Researcher: This site on 2-amino-4-hydroxy-6-hydroxymethyldihydropteridine diphosphokinase, from Gammaproteobacteria, mixes aromatic rings with closely spaced acids and bases. A binder has to cover the greasy surfaces while finding partners for the polar groups it takes out of water.

The target sequence is: MAEVFLSLGSNIDRQHNIHSGLNALAERFGELRLSPVYESEAVGFKGSPFFNLVVALHTALPVGELARALHDIERGHGRVRGEKKFASRTLDIDILTYDDAVGEVDGVKLPRGEILKHAFVLRPLADLAPETRHPENGRRYRELLAETDFKGQRLWQVPFRWPDGDITE

The starting minibinder, 69 residues long, is: QRVDFEALKHADRQSFYAAARNRDEVLKQGDAEQFRRVRAATEERDDSDGDYKEDAIELLDELIEEVEQ

The predicted pose of the binder on its target:
């Protein structure tokens, strides 16, 4: 079983789409571990902030099959093959790490470079796995967070509940 | 809602997705020269992920084409 960290984001119907994505992930992969959820402003486009979080799970799927399964979950959230790539997407799911893999595996670049570039990835990742080491540079995520200046990247934790339980059931 | 084209030169993947979802507002506030500057900056970025760079350039090419039709 591989340990996988995923980044999730949504800026449209955020509560619903994040909940639905988490439900789909749990149904497919079983137990999930979640970071706190953060709100972030999109760079260059004010007024449509994202919810962002990191999710850890375990899978026996190889990277390519995992990527396809995650793509299928994204498709269930407003993306259809053949449509304009951006206009229909309401949920983004990215593989951050797959165990300690480094390099391009099945067309997926691992570890994902955004871990070191964006507060909305590193902050929740470090919350969830502060003692885990980045596969390429060997630094603990809490150390990377403390040492990295994400100037201009505003991020704040928001209340979030999942699973909500059966409100109507 | 305000678009900041200088900031878009350094935008992450999800910020480009936000711009695409609000394409009409981007077209209303920008012109071909602004789009070309963002495109050039995006093309020159040292971004090891690579997977959104092509999509962002495709979006910017569509915007340029639309304003110049």
């Amino acid at each position: 079983m591989a340990e996988v960290f995923l980044s999730l984001g949504s800026n449209i119907d955020r509560q619903h789409n994040i909940h639905s994505g988490l439900n789909a992930l749990a149904e497919r992969f079983g137990e999930l571990r979640l970071s706190p959820v953060y709100e972030s402003e999109a760079v260059g486009f004010k007024g449509s902030p994202f919810f962002n979080l990191v999710v850890a799970l375990h899978t026996a799927l190889p990277v390519g099959e995992l990527a396809r399964a995650l793509h299928d979950i994204e498709r269930g959230h407003g993306r259809v093959r053949g449509e304009k790539k951006f206009a229909s997407r309401t949920l983004d799911i990215d593989i951050l790490t797959y165990d300690d893999a480094v390099g391009e595996v099945d067309g997926v670049k691992l570890p994902r470079g955004e871990i070191l570039k964006h507060a909305f990835v590193l902050r929740p990742l470090a919350d969830l796995a502060p003692e885990t080491r980045h596969p390429e540079n060997g630094r603990r995520y809490r150390e990377l967070l403390a040492e990295t200046d994400f100037k201009g990247q505003r991020l704040w934790q928001v209340p979030f509940r999942w699973p909500d339980g059966d409100i109507t059931e | 809602q305000r678009v900041d084209f200088e900031a878009l030169k350094h935008a992450d993947r999800q910020s480009f997705y936000a711009a695409a979802r609000n394409r009409d507002e981007v077209l209303k506030q920008g012109d071909a020269e602004q789009f070309r500057r963002v495109r050039a900056a995006t093309e020159e970025r040292d971004d090891s992920d690579g997977d959104y760079k092509e999509d962002a350039i495709e979006l910017l090419d569509e915007l340029i084409e639309e304003v110049e039709q």

Modeller: All structures and binding effects here are predicted by computation, and none is measured. The binder's second helix runs through the site, with Arg13, Gln14 and Arg21 meeting target Asp94, Asn52 and Asn11, respectively. Its N-terminus lies against target Phe45, and an acidic binder loop faces target Arg112.

Researcher: What does p.Gln14Phe + p.Ala20Met + p.Arg21Trp do to the binder?

Modeller: It scores below the start. Binder Gln14 originally hydrogen-bonds to target Ser40 and Asn52, Ala20 rests on target Phe86, and Arg21 bonds to target Asn11 and the Arg89 backbone. The variant cannot be placed reliably, so its contacts are unknown, although phenylalanine cannot supply glutamine's hydrogen bonds.

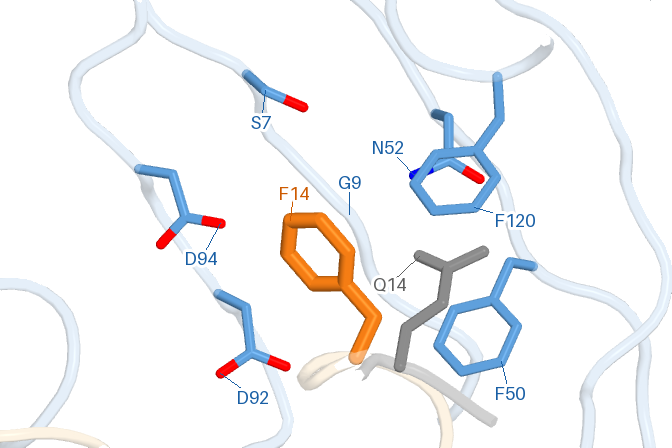
The p.Gln14Phe swap, with the old side chain gray, the new one orange, and target residues including Phe50, Asn52 and Phe120 blue. Here and below, any dashes link polar atoms that lie close in one sampled model; a bond that most other predictions lack is treated as absent in the text.

Researcher: And p.Arg13Gly + p.Arg21Lys + p.Ala56Lys?

Modeller: That is computed to be unfavorable, and its binding geometry is uncertain. Glycine removes the side chain that pairs with target Asp94 and may loosen the helix. Lysine shortens binder position 21, while binder Ala56 originally only grazes target Phe86. No swap can be blamed individually.

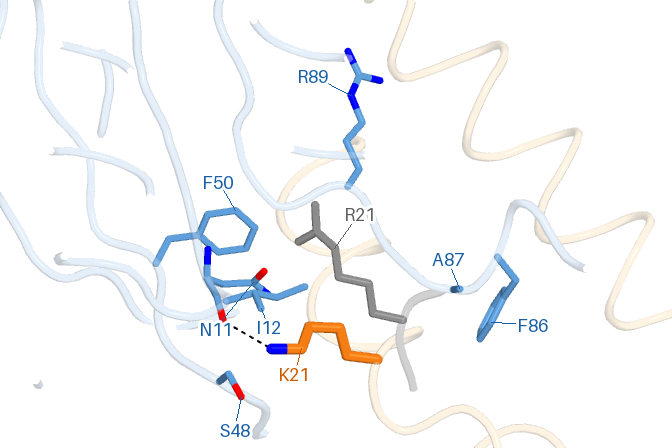
The p.Arg21Lys swap, with target Asn11, Ile12 and Arg89.

Researcher: What about p.Gln14Arg + p.Ser15Ala?

Modeller: The pair is predicted to be neutral, so the starting design stays. Binder Arg14 keeps the bonds to target Ser40 and Asn52 and adds one to the Glu41 backbone. Binder Ala15 loses serine's bond to the target Val43 backbone. Gain and loss may cancel.

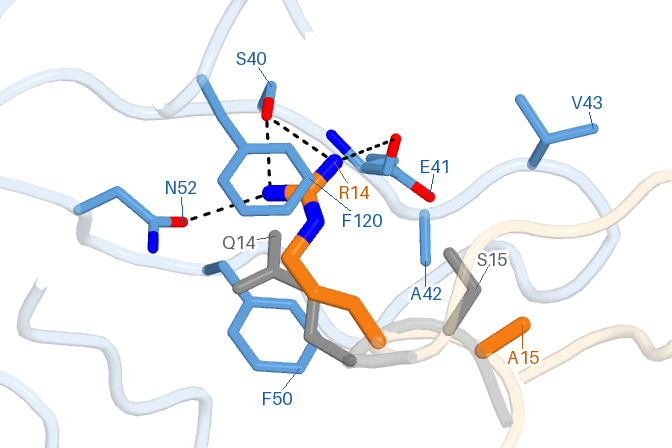
The p.Gln14Arg + p.Ser15Ala swaps, with target Ser40, Glu41, Val43 and Asn52.

Researcher: How does p.Arg2Glu + p.Arg13Lys fare?

Modeller: It scores far above the start and becomes the best design so far. Binder Glu2 keeps the backbone bond to target Lys46, Lys13 keeps the salt bridge to target Asp94, and binder Asp49 gains one to target Arg112. These modest changes hardly explain so large a gain. Possibly an acid is better suited near target Lys46, or lysine fits its charged surroundings more easily.

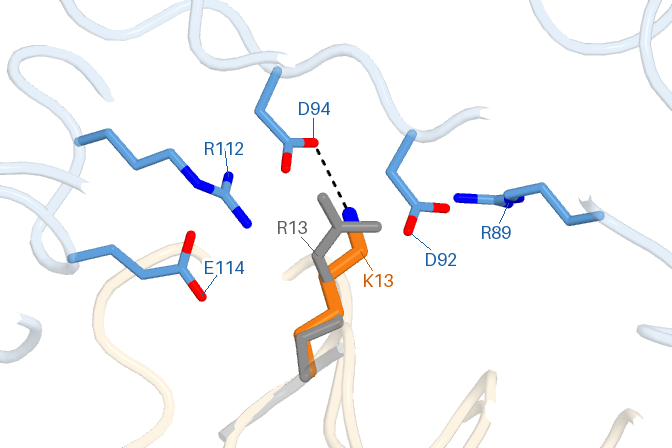
The p.Arg13Lys swap, with target Arg89, Asp94 and Arg112.

Researcher: On that background, what comes of p.Ala18Leu + p.Ala20Val + p.Arg21Trp?

Modeller: It is predicted to be strongly deleterious, with no dependable placement. Binder Ala18 and Ala20 sit against target Phe50 and Phe86, so larger groups may crowd those rings. Tryptophan is also unlikely to reproduce arginine's bonds to target Asn11 and Arg89.

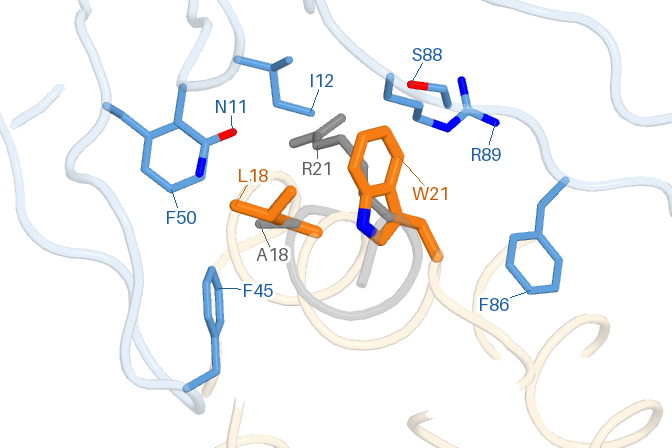
The p.Ala18Leu + p.Arg21Trp swaps, with target Asn11, Phe45 and Phe50.

Researcher: And p.Ala7His + p.Ala11Met + p.Gln14Tyr + p.Arg21Glu?

Modeller: This variant scores far below the best design so far, and its contacts are unresolved. Both binder alanines lie near target Val43, where room may be limited. Tyrosine replaces the amide bonded to target Asn52, and glutamate cannot donate arginine's hydrogen bonds.

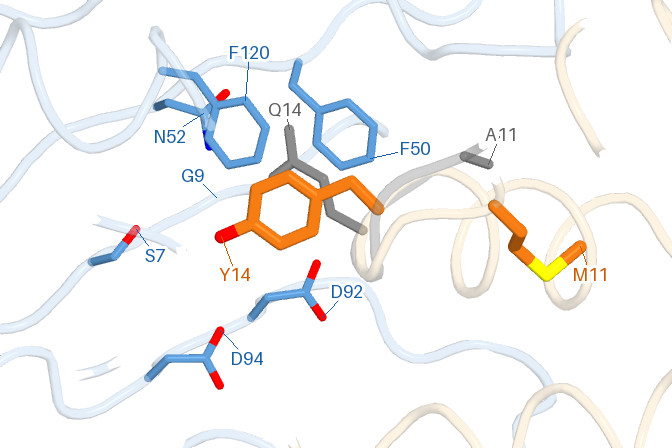
The p.Ala11Met + p.Gln14Tyr swaps overlaid on the earlier design's pose, with target Phe50, Asn52 and Phe120.

Researcher: What happens with p.Ala20Gly + p.Tyr52Glu?

Modeller: It is predicted to destabilize the complex greatly. Binder Glu52 gains a salt bridge to target Arg112, though near the like-charged Glu114, while Gly20 largely loses touch with target Phe86. The binder shifts, giving up its backbone bond to target Lys46 and contacts at Val43 and Phe120. Those losses may outweigh the new ion pair.

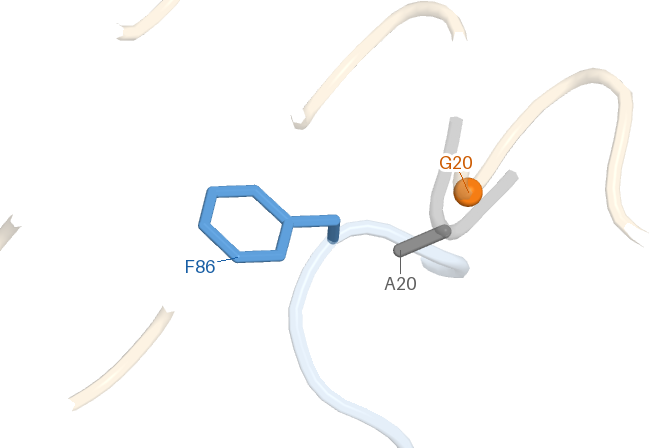
The p.Ala20Gly swap beside target Phe86.

Researcher: How about p.Gln14Asp + p.Arg21Tyr + p.Asp46Tyr + p.Asp47Gly?

Modeller: The set is computed to be very unfavorable and yields no trustworthy arrangement. It replaces the binder's hydrogen-bond partners for target Asn52 and Asn11 and removes binder Asp46, the acid paired with target Lys117. Binder Asp47 has little contact to lose.

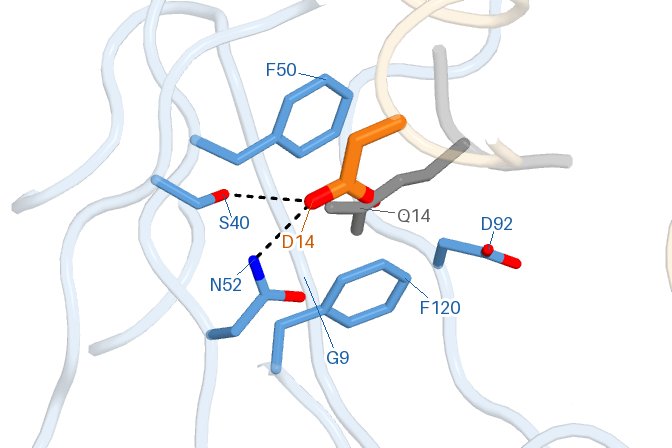
The p.Gln14Asp swap, with target Ser40, Asn52 and Asp92.

Researcher: And p.Gln1Arg + p.Ala7Pro + p.Asp12Ser + p.Arg21Leu?

Modeller: Together they are predicted to be very harmful, leaving the binder's position unclear. Beforehand, binder Gln1 touches target Phe45, and Asp12 touches target His118 and Phe120. Proline may disturb the first helix, and a leucine side chain cannot hydrogen-bond to target Asn11.

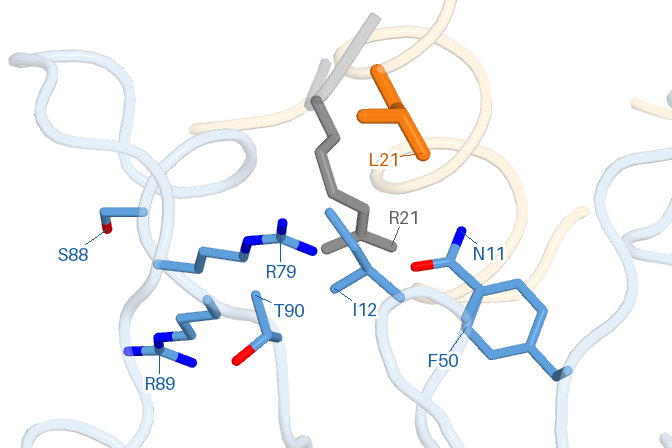
The p.Arg21Leu swap, with target Asn11, Ile12 and Arg89.

Researcher: What does p.Gln1Val + p.Gln14Met + p.Ser15Glu give?

Modeller: It scores far below the best design so far, without a reliable model of the complex. Methionine lacks the amide that bonds to target Asn52, and glutamate lacks serine's small hydroxyl for the target Val43 backbone. Either could matter, and valine's effect at target Phe45 is unknown.

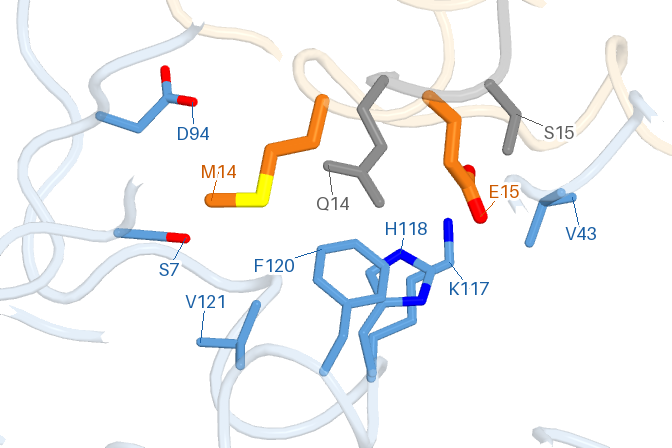
The p.Gln14Met + p.Ser15Glu swaps, with target Val43, His118 and Phe120.

Researcher: And p.Ala7Gly + p.Ser15Asp + p.Asp49Tyr + p.Asp51Glu?

Modeller: That is predicted to be highly deleterious, and the new contacts cannot be trusted. Binder Asp49 and Asp51 both pair with target Arg112, so removing one charge and lengthening the other may disrupt that arrangement. Binder Asp15 would also put a charge against target Ala42 and Val43.

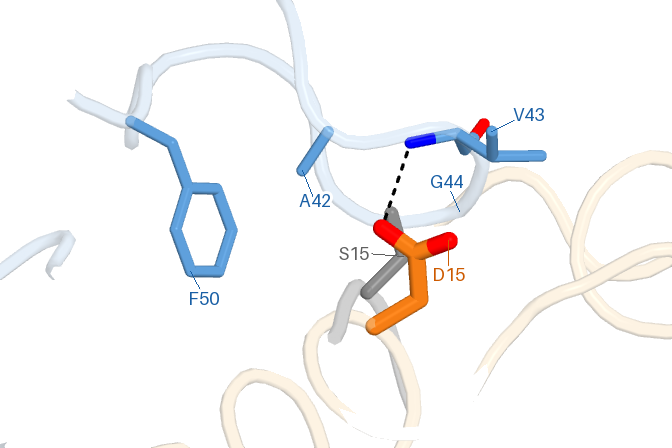
The p.Ser15Asp swap, with target Ala42, Val43 and Gly44.

Researcher: What about p.Gln1Met + p.Val3Ile + p.Asp12Glu + p.Asn22His?

Modeller: This is predicted to be beneficial, and all four swaps carry forward. Binder Met1 and Ile3 keep contact with target Phe45, which binder Leu8, Ala18 and Ala19 now also touch. The longer Glu12 forms a salt bridge with target Lys117 and a hydrogen bond with His118. Binder His22 trades target Phe45 for a bond to Ser48. Both ring burial and polar pairing may contribute.

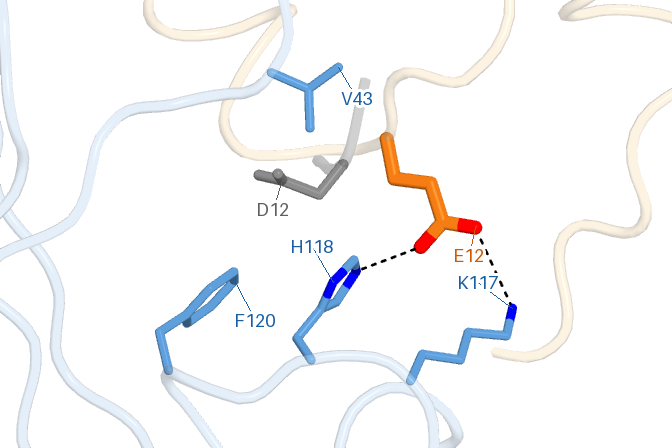
The p.Asp12Glu swap, with target Lys117, His118 and Phe120.

Researcher: From there, how does p.Ala18Met + p.Ala56Asp do?

Modeller: It is computed to be unfavorable. Binder Met18 reaches target Phe50 as well as Phe45, but Asp56 finds no steady partner, and binder Glu12 loses its bridge to target Lys117. The extra hydrophobic contact apparently fails to compensate for the other changes.

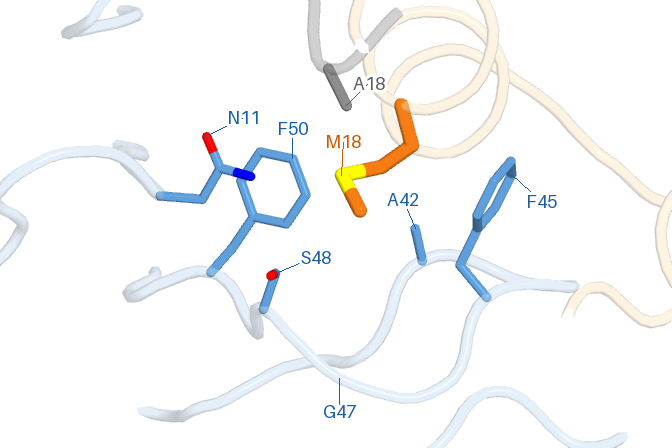
The p.Ala18Met swap, with target Phe45 and Phe50.

Researcher: And p.Ile3Gln + p.Ala18Ile + p.Arg21Trp?

Modeller: The combination is predicted to destabilize the complex severely, and no clear binding mode emerges. Binder Ile3 and Ala18 both touch target Phe45, and the swaps make one polar and the other bulky. Tryptophan may also fit poorly where arginine lies along target Ile12.

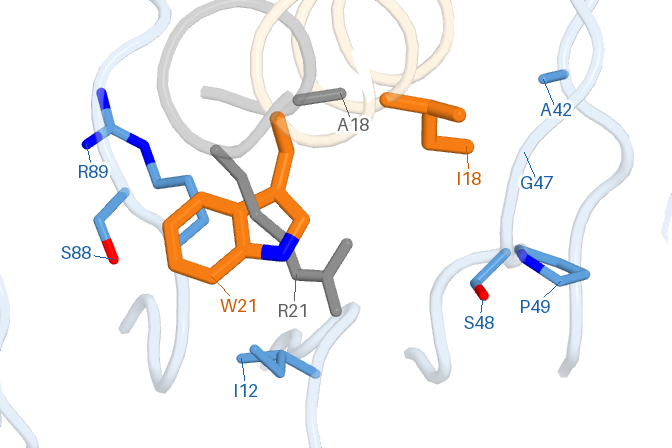
The p.Ala18Ile + p.Arg21Trp swaps, with target Ile12, Ser48 and Arg89.

Researcher: What follows from p.Met1Leu + p.Ala19Met + p.Asp31Ser?

Modeller: It is predicted to be helpful and becomes the best design so far. Binder Leu1 meets target Gly47 instead of Phe45, while binder Met19 offers that ring a larger hydrophobic partner, a plausible source of the gain. Position 31 has no steady target contact either way. Binder Glu12 loses its bridge to target Lys117 here too, so that pairing seems dispensable.

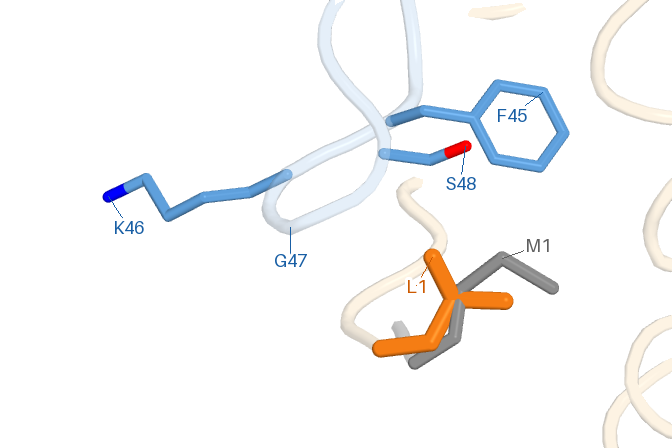
The p.Met1Leu swap, with target Phe45, Lys46 and Gly47.

Researcher: How about p.Leu8Phe + p.Ser15Tyr + p.Gly50Asp?

Modeller: It scores far below the best design so far. Binder Phe8 loses leucine's hold on target Gly44 and Phe45. Binder Tyr15 touches those residues but forfeits the bond to the target Val43 backbone, and Asp50 has no steady partner. Binder Phe16 and Tyr17 also leave target Phe86, suggesting that the added bulk disturbs the helix's seating.

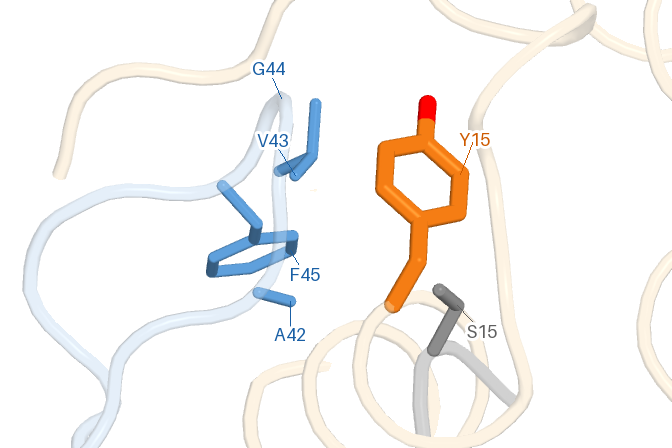
The p.Ser15Tyr swap, with target Val43, Gly44 and Phe45.

Researcher: And p.Asp49Leu + p.Asp55Ala?

Modeller: That pair is predicted to be harmful. Binder Leu49 loses aspartate's contact with target Arg112 and its bonds to the Gly113 and Glu114 backbone, and binder Asp51 loses its bridge to target Arg112. Binder Ala55 still touches target Lys85 and Phe86, so the visible damage centers on the loop, though neither swap is isolated.

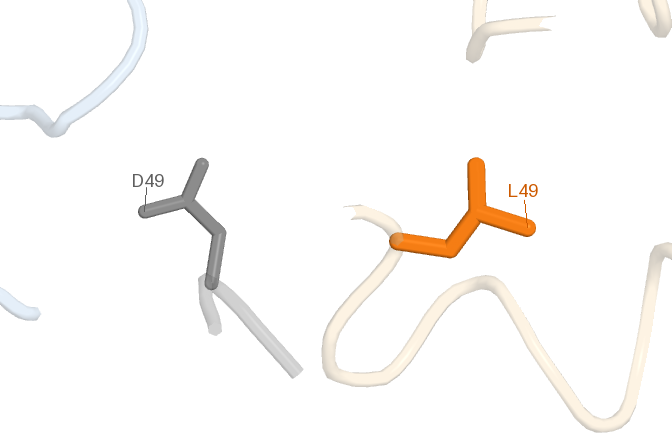
The p.Asp49Leu swap, with the old binder overlaid on the new pose and no target residue near enough to draw.

Researcher: What does p.Ala20Gly + p.Arg21Lys + p.Tyr52Glu do?

Modeller: It scores above the best design so far and is kept. Binder Lys21 preserves contact with target Asn11 and Ile12 and adds a hydrogen bond to target Ser48. Binder Glu52 exchanges target Lys85 and Phe86 for a salt bridge to Arg112, while Gly20 only brushes target Phe86. Binder Lys13 gains a bridge to target Glu114, perhaps easing that acid's repulsion of Glu52. All three swaps appear in earlier losing variants, so their value seems to depend on their companions, the background or both.

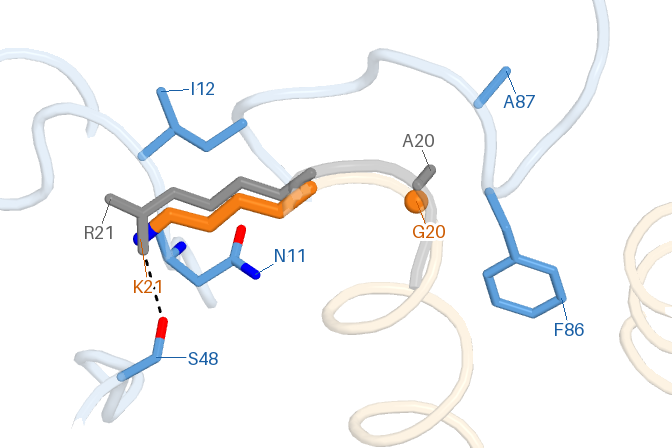
The p.Ala20Gly + p.Arg21Lys swaps, with target Asn11, Ile12, Ser48 and Phe86.

Researcher: Which design is best overall?

Modeller: That one, which scores far above the start. It carries p.Gln1Leu + p.Arg2Glu + p.Val3Ile + p.Asp12Glu + p.Arg13Lys + p.Ala19Met + p.Ala20Gly + p.Arg21Lys + p.Asn22His + p.Asp31Ser + p.Tyr52Glu.

Its sequence is: LEIDFEALKHAEKQSFYAMGKHRDEVLKQGSAEQFRRVRAATEERDDSDGDEKEDAIELLDELIEEVEQ

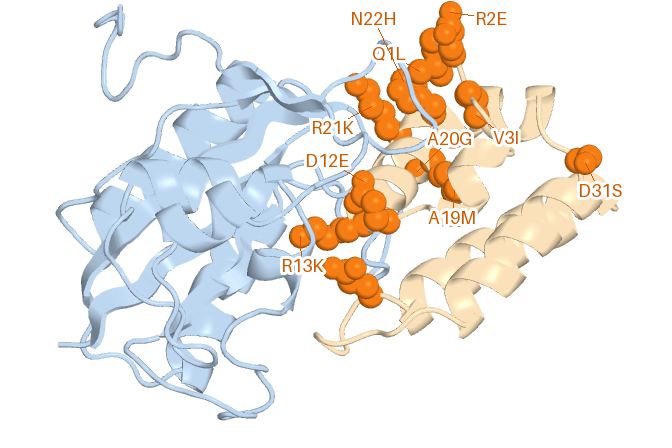
The whole final complex, with the target pale blue, the binder pale orange and side chains that differ from the start as orange spheres.

Researcher: So what does this target want from a binder?

Modeller: The predictions favor aliphatic side chains around target Phe45, from binder positions 3, 8, 18 and 19, and keeping binder Phe16 and Tyr17 against target Phe86. In the second helix, they favor lysine at 13 for target Asp92, Asp94 and Glu114, a hydrogen-bonding glutamine or perhaps arginine at 14, a small residue at 15, and a flexible base at 21. Binder His22 adds a bond to target Ser48, and acids at binder positions 49, 51 and, in the final setting, 52 surround target Arg112.

They disfavor aromatic, aliphatic or acidic replacements at binder positions 14 and 21, bulk or negative charge at 15, enlarging Ala18, and losing the acid at 49. Every variant combines swaps, so these preferences are inferences from combinations rather than effects established for single residues.